The binder covers a largely nonpolar surface of a DUF5615 domain-containing protein from Cyanobacteriota, formed by the face of a helix and the strand at the end of the chain, with charged residues around the rim. All structures and outcomes here are computed predictions, and none comes from an experiment.

Target sequence: MTIAALYTDEDMSALVATLLRARGLDITTVPEQATLGKTDREQLEFAASTRRRILTHNRVDFERLHLQYMEEDKQHSGIIVVPQKNAYEVAQRIGILVSALTIEEIRNQLLYA

The starting design is a 63-residue minibinder: MEEYAEFLIVLETLSERMQRRVFEVAAKEVDMEVLLRELRKAYRKTGHPNYQTFIRWLEEMMQ

Structure prediction before any mutation:
């Protein structure tokens, strides 16, 4: 069984993190990692350095950052853009994506949940 | 269930093989008869060709 490692920014609901852990996923958050105050680029660099997929509500910012990474030939472990919807639905969509796709298929990708 | 059909459409950025795999995982998490009805409704409402593909895949899974 492959366990996806995930990282969320502070805007992600604590309920989402709880639901993902109930699905068996390894998830950590900005408060748990003491990364509050980092820019979006710094958050992506942190997620990449710890081999975690970053979950974000900030679609436009992370689309731009993803393109910058590709232009600079930098690597990340995956970006999943998450809609602002109820936590149970969001957790289900994320769980589906990460259980259906391998770590290698998610690496360097911008995905939408 | 309408929101579920909308989620399935955003998968179009993936290769067909990956789409099929994500779709199969997603379909197993819900009542497939209900999903089929919602996909047909979404296809009638929008005309989006991916709903027709999803309907075909779901019917294959149900047989």

Each step makes substitutions in the incumbent, the best design so far, and is compared with it. Target residues are always marked as such; all others are the binder's.

Step 1. What does F7W do to the starting design?

Result: It is predicted to boost binding greatly, and the variant becomes the incumbent. In the first helix, F7 lies against target R93, I96, L97 and A113. Tryptophan keeps these contacts and adds a hydrogen bond to the backbone of target Y112. Its larger ring and indole NH probably suit a nonpolar site with a backbone acceptor at its edge, outweighing the loss of E3's contacts with target E89 and R93.

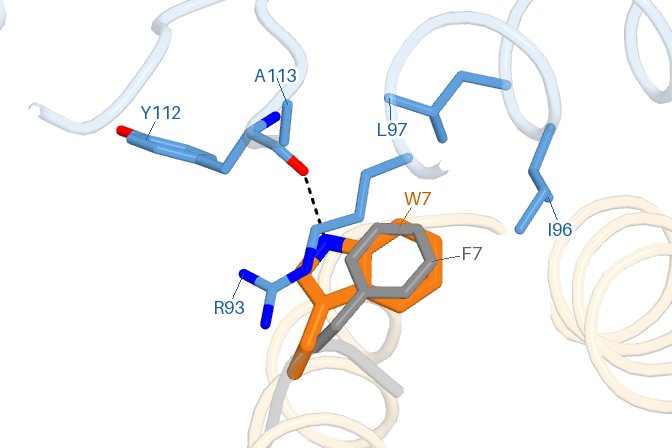
F7W beside target R93, I96, L97, Y112 and A113, with the old side chain gray, the new one orange and target residues blue. The close-ups each come from a single predicted structure, whose polar contacts are dashed; the discussion ignores those that don't recur across predictions.

Step 2. How does R17S compare?

Result: It is predicted to be neutral, so the incumbent stays. Neither arginine nor serine at this position in the second helix makes lasting contact with the target, which may be why the change matters so little.

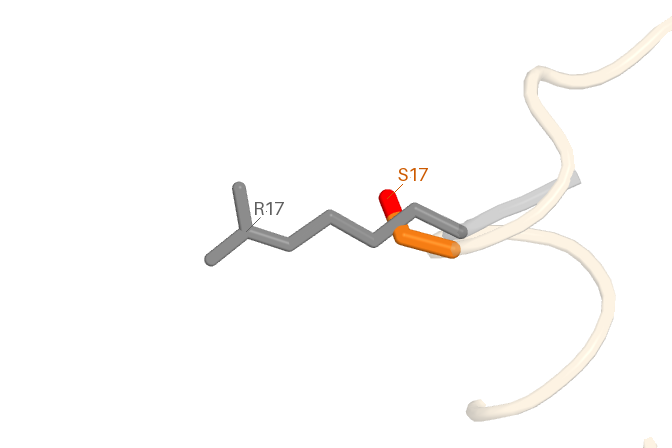
R17S, with no target residue near enough to draw.

Step 3. What follows from E12T/M18Q/E29Q?

Result: The modelled interaction gets weaker. In the second helix, Q29 still meets target Q92 and I96 but lacks the charge for E29's salt bridge with target R23. Q18 keeps methionine's contact with target L101 and loses the one with target E105. Position 12 stays off the interface, while L14 gains contact with target L101 and L111. Either loss could contribute, but neither is isolated.

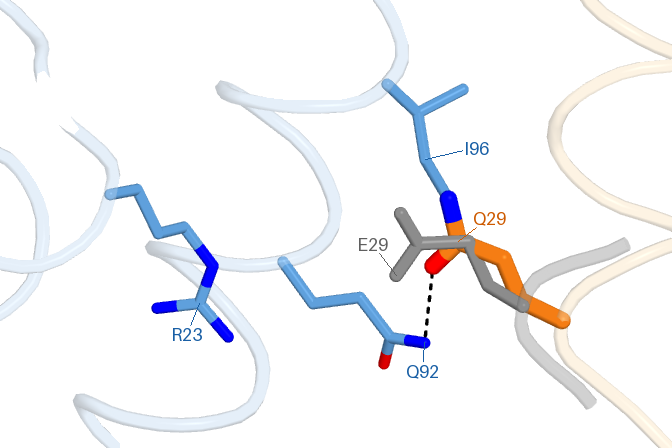
E29Q with target R23, Q92 and I96.

Step 4. What is the effect of W7E/L11W/V22F/V30Q?

Result: The set is expected to reduce affinity sharply, and no reliable bound arrangement emerges. Glutamate puts a charge where W7 covered nonpolar surface. Large rings replace L11, which grazed target L97, and V22, which fitted against target L97, A100 and L101. V30 only brushed target Q92. Lost burial and crowding are both plausible causes.

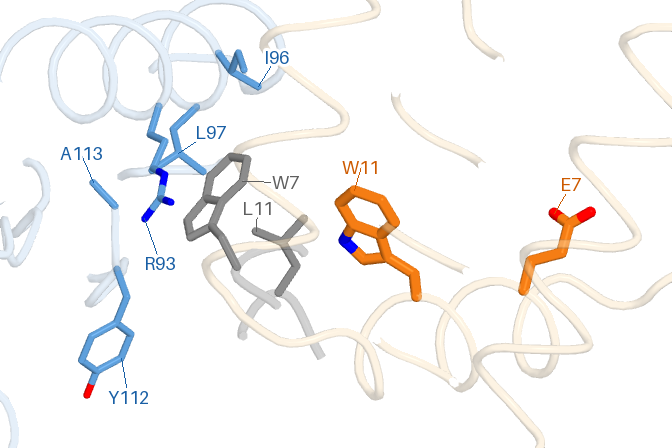
W7E and L11W overlaid on the incumbent's pose, near target R93, I96, L97, Y112 and A113.

Step 5. What happens with V30E alone?

Result: It is predicted to be strongly deleterious, leaving the binder's placement uncertain. V30, in the loop after the second helix, has only a glancing contact with target Q92, which does not explain so large an effect. A new negative charge next to E29 might unsettle this end of the binder.

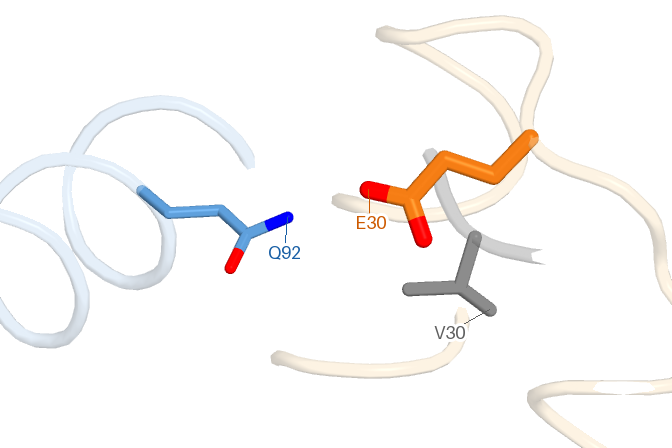
V30E overlaid on the incumbent's pose, beside target Q92.

Step 6. How does M18Q/E29Q/M62S fare?

Result: These substitutions are predicted to diminish binding. Q18 here preserves contact with both target L101 and E105, and position 62 is away from the interface before and after. The visible loss is again the salt bridge from position 29 to target R23, a possible but unproven cause.

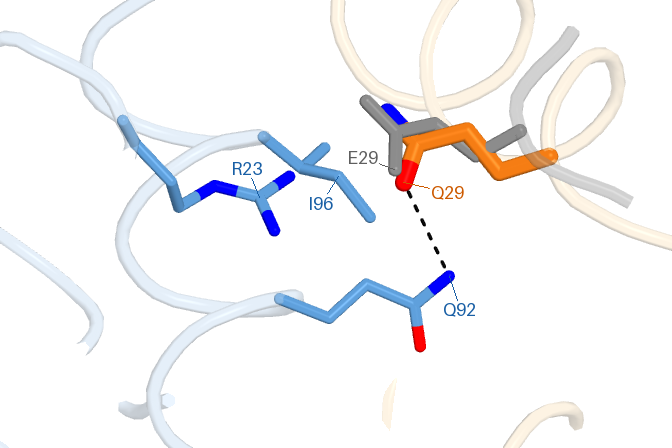
E29Q beside target R23, Q92 and I96.

Step 7. What comes of Y4K/R21H/V22R/E29R?

Result: The modelled interaction gets much weaker, with no dependable pose. Y4 rested on target I96, and V22 on target L97, A100 and L101; both become charged. Histidine is probably too short to reproduce R21's salt bridge with target E105 and hydrogen bond to the backbone of target A100. R29 would also put a positive charge near target R23. Any of these could contribute.

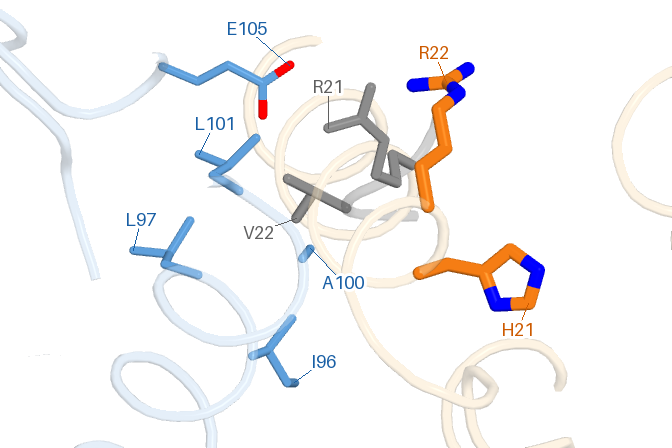
V22R and R21H overlaid on the incumbent's pose, with target I96, L97, A100, L101 and E105.

Step 8. What does V10R/M18E/R21F/V25R do?

Result: A large drop in affinity is expected, and the complex cannot be modelled with confidence. Long, charged arginines replace the valines that met target Y112 (V10) and target I96 and A100 (V25). Near target E105, F21 cannot form a salt bridge and E18 adds a like charge. Both the nonpolar fit and the charge pairing probably suffer.

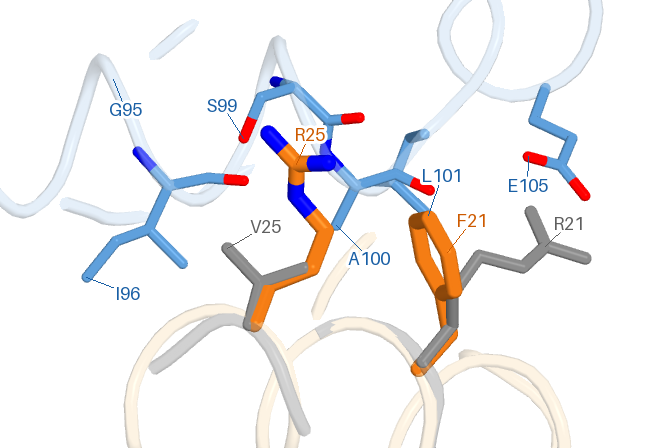
V25R and R21F overlaid on the incumbent's pose, near target I96, S99, A100, L101 and E105.

Step 9. How does M18Q/E29Q/V30E compare?

Result: The combination is predicted to be deleterious. Q18 adds a hydrogen bond to target E105 and L14 reaches target L101, but the salt bridge to target R23 disappears, as does V10's contact with target Y112. E30 skims target Q92 as valine did. The predicted penalty is milder than for V30E alone, perhaps because Q29 removes the neighbouring negative charge.

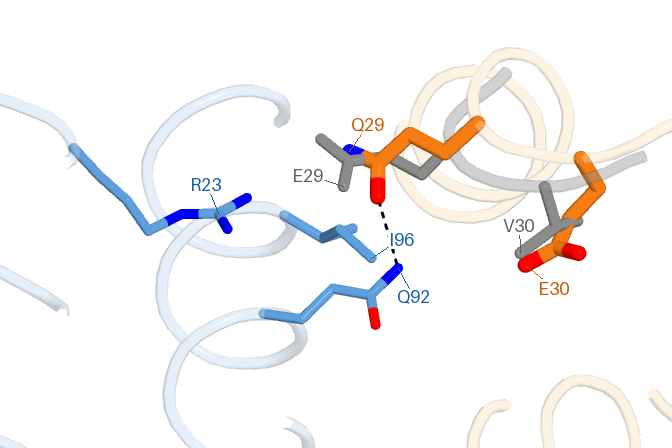
E29Q and V30E with target R23, Q92 and I96.

Step 10. What is the effect of E12T/S15P/M18Q?

Result: It is expected to enhance affinity, and all three substitutions are carried forward. Q18 meets target L101 and E105 just as methionine did, and positions 12 and 15 remain off the interface, so the contacts do not explain the gain. Proline may stiffen the loop between the first two helices. This variant differs from that of step 3 only in having P15 and keeping E29, so one or both probably matter.

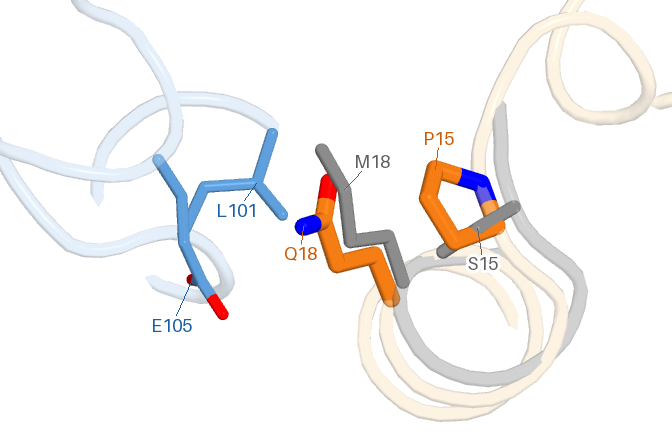
M18Q and S15P, with target L101 and E105.

Step 11. What follows from W7F/L11I/V22S/E29M?

Result: Predicted binding falls steeply, and no trustworthy pose is found. F7 lacks the NH that bonded to the backbone of target Y112, reversing step 1. Serine offers target A100 and L101 less nonpolar surface than V22, and methionine cannot replace E29's polar bonds to target R23 and Q92. L11 was only marginally in touch with target L97. Several losses probably add up.

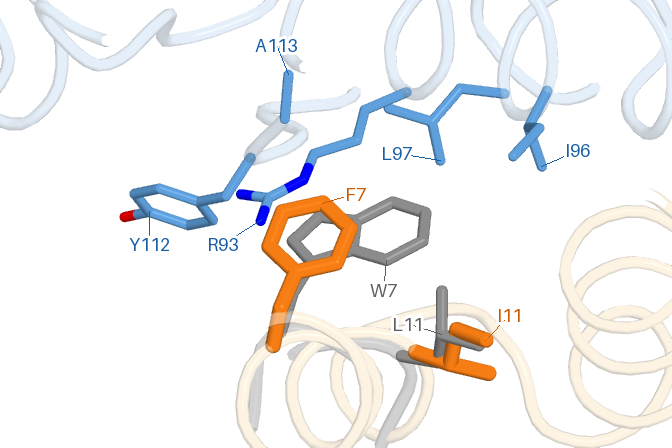
W7F and L11I overlaid on the incumbent's pose, near target R93, I96, L97, Y112 and A113.

Step 12. How does Y4E/Q18D/E29Q fare?

Result: It is predicted to diminish binding severely, leaving the docking unresolved. Glutamate replaces the ring that lay on target I96, aspartate brings a negative charge toward target L101 and E105, and Q29 cannot form the salt bridge to target R23. The new acids are plausible suspects, since earlier variants with Q29 kept a defined pose.

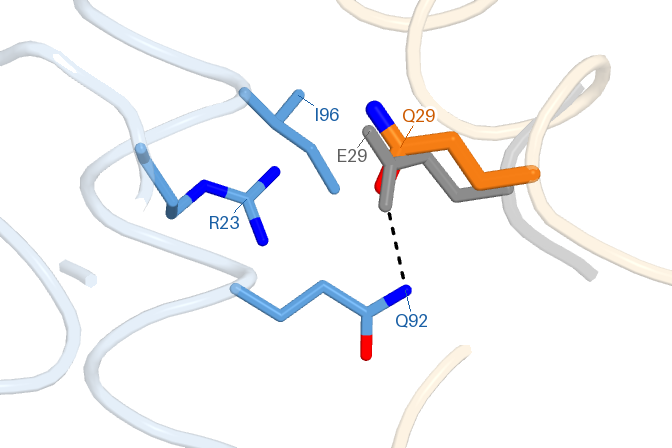
E29Q near target R23, Q92 and I96.

Step 13. What happens with Y4E/L14V/V22I/E29G?

Result: The modelled interaction becomes far weaker and has no settled geometry. Y4 and E29 both touched target I96, and glycine removes the side chain that also bonded to target R23 and Q92, while possibly loosening the helix. V14 shortens a loop residue that just reached target L101 and L111, and I22 adds bulk against target A100 and L101. Their separate effects are unknown.

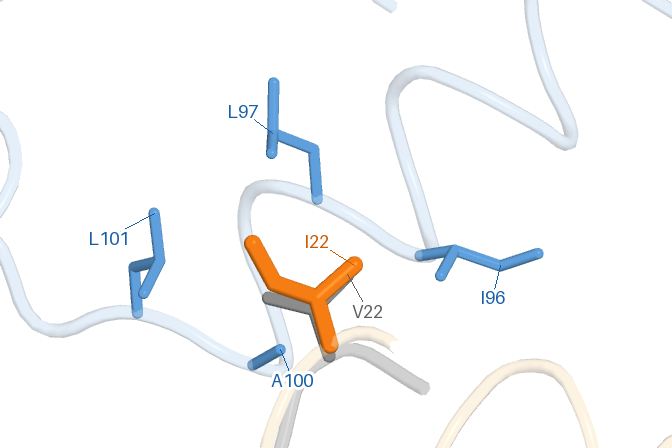
V22I with target I96, L97, A100 and L101.

Step 14. What does Y4I/W7F/A26I do?

Result: The set is predicted to be highly deleterious. F7 keeps the nonpolar contacts but loses the hydrogen bond to target Y112, consistent with step 1. I4 no longer reaches target I96. I26 still does, but its bulk may displace E29, which loses contact with target I96 and its hydrogen bond to target Q92. New contacts from E3 to target E89 and R93, and from E6 to target K85, do not compensate.

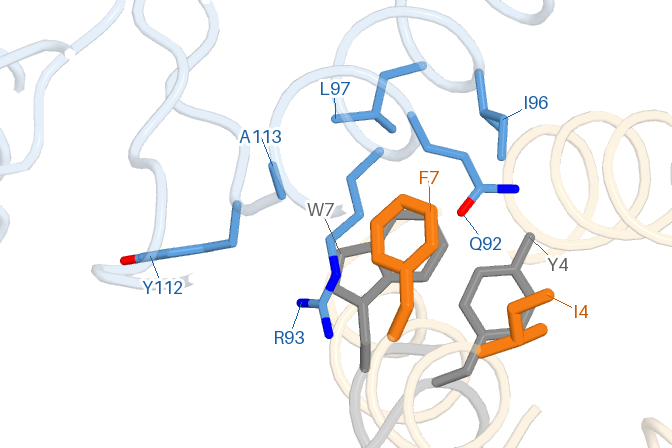
W7F and Y4I with target Q92, R93, I96, L97, Y112 and A113.

Step 15. What comes of E3I/L11M/Q18F/E29L?

Result: Affinity is expected to fall markedly. I3 touches target E89 but gives up E3's salt bridge to target K85. L29 keeps contact with target I96 and loses target R23 and Q92. F18 has the same partners as glutamine, and M11 loses leucine's slight contact with target L97. Y4 also leaves target I96, and W7 loses its hydrogen bond, suggesting that the first helix shifts.

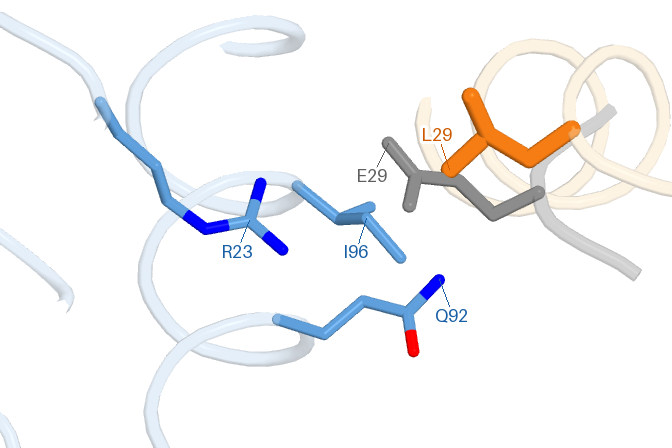
E29L beside target R23, Q92 and I96.

Step 16. How does Y4H/V10I/V25K compare?

Result: The modelled interaction weakens. H4 leaves target I96 and only brushes target Q92 and R93. K25 trades target I96 for target S99 while staying on target A100, and I10 meets target Y112 as valine did. V22 gains target L97, but R21 sits less closely against target A100 and E3 loses its salt bridge. Poorer coverage of target I96 is one likely cause.

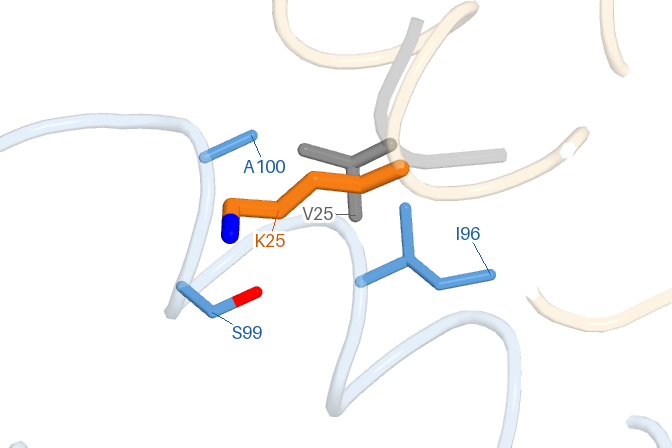
V25K with target I96, S99 and A100.

Step 17. What is the effect of Y4W/L14V/Q18N/V22M?

Result: These substitutions are predicted to diminish binding substantially. W4 adds target Q92 to its contact with target I96, M22 extends to target L97, and E29 gains a backbone hydrogen bond with target Q92. The shortened side chains lose reach: V14 misses target L101, and N18 misses target E105. The added contacts do not make up the difference, and the size of the drop is not clearly explained.

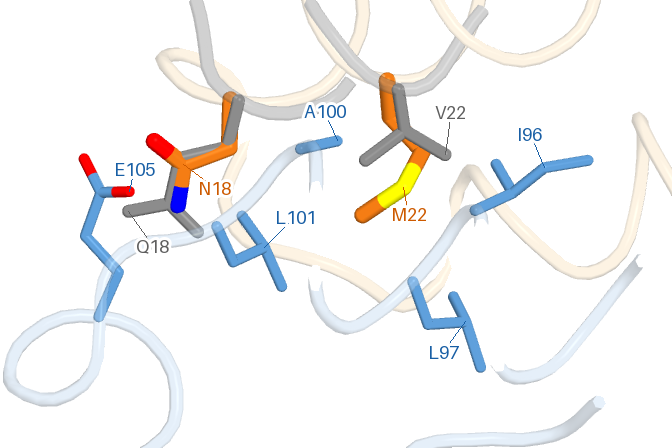
V22M and Q18N with target I96, L97, A100, L101 and E105.

Step 18. What follows from E3G/V10T/E29Q/K45E?

Result: The set is predicted to be beneficial, and the variant becomes the incumbent. G3, which just grazes target R93, loses the salt bridge to target K85 but removes a like charge near target E89. T10, similar in shape to valine, stays against target Y112, and L14 settles onto target L111. Position 45 is off the interface. Q29 retains only target I96, which Y4 no longer touches. Relief of repulsion may help, though no substitution can be credited alone. The salt bridge to target R23 is evidently dispensable in this setting.

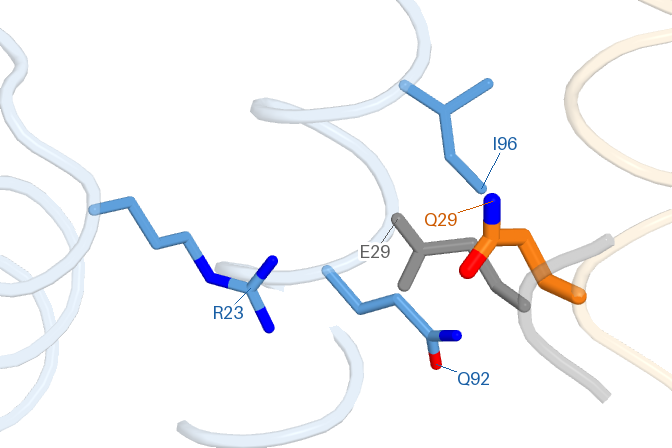
E29Q with target R23, Q92 and I96.

Step 19. How does T10F/V22I/V25A fare?

Result: It is expected to reduce affinity greatly. F10 still meets target Y112, I22 adds target L97 to valine's contacts, and Q29 gains target Q92. Alanine, however, hardly reaches target I96 and A100, which V25 covered. A gap there is a plausible cause, although the larger residues at 10 and 22 may also fit poorly.

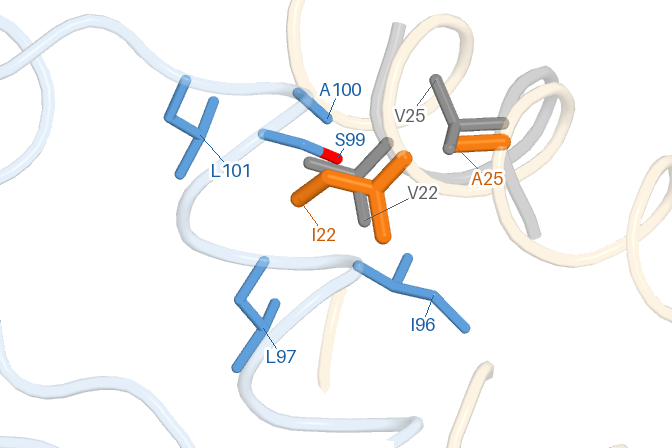
V22I and V25A with target I96, L97, S99, A100 and L101.

The best design overall comes from step 18 and carries E3G/F7W/V10T/E12T/S15P/M18Q/E29Q/K45E. It has a confidently modelled interface and is predicted to bind far better than the starting design.

Final sequence: MEGYAEWLITLTTLPERQQRRVFEVAAKQVDMEVLLRELRKAYRETGHPNYQTFIRWLEEMMQ

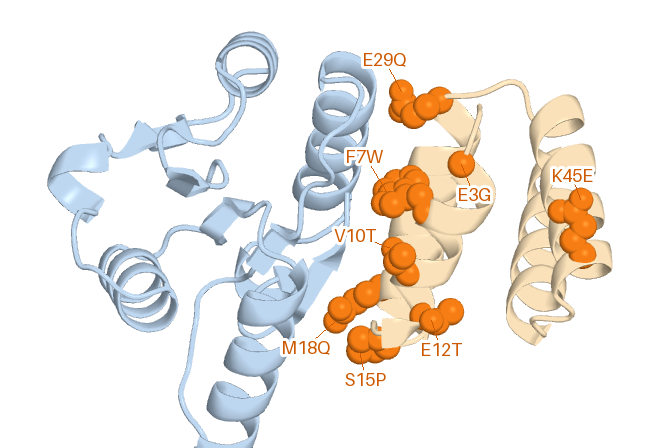
The final complex, with the target pale blue, the binder pale orange and side chains that differ from the start as orange spheres.

The predictions favor tryptophan at position 7 most clearly, lying against target R93, I96, L97 and A113 and hydrogen bonding to the backbone of target Y112. They also favor compact nonpolar side chains at 22, 25 and 26 over target I96, A100 and L101, and arginine at 21 to engage target E105 and the backbone of target A100. Around this core, valine or threonine at 10 meets target Y112, leucine at 14 meets target Q109 and L111, and methionine or glutamine at 18 spans target L101 and E105. Glutamate or glutamine at 29 covers target I96, depending on the rest of the sequence.

The predictions disfavor glutamate at 30, charges on the nonpolar patch, acids at 18, shorter side chains at 14, 18 or 25, and extra bulk at 22 or 26. Apart from those on positions 7 and 30, these preferences rest on combined substitutions or retained contacts and are less certain.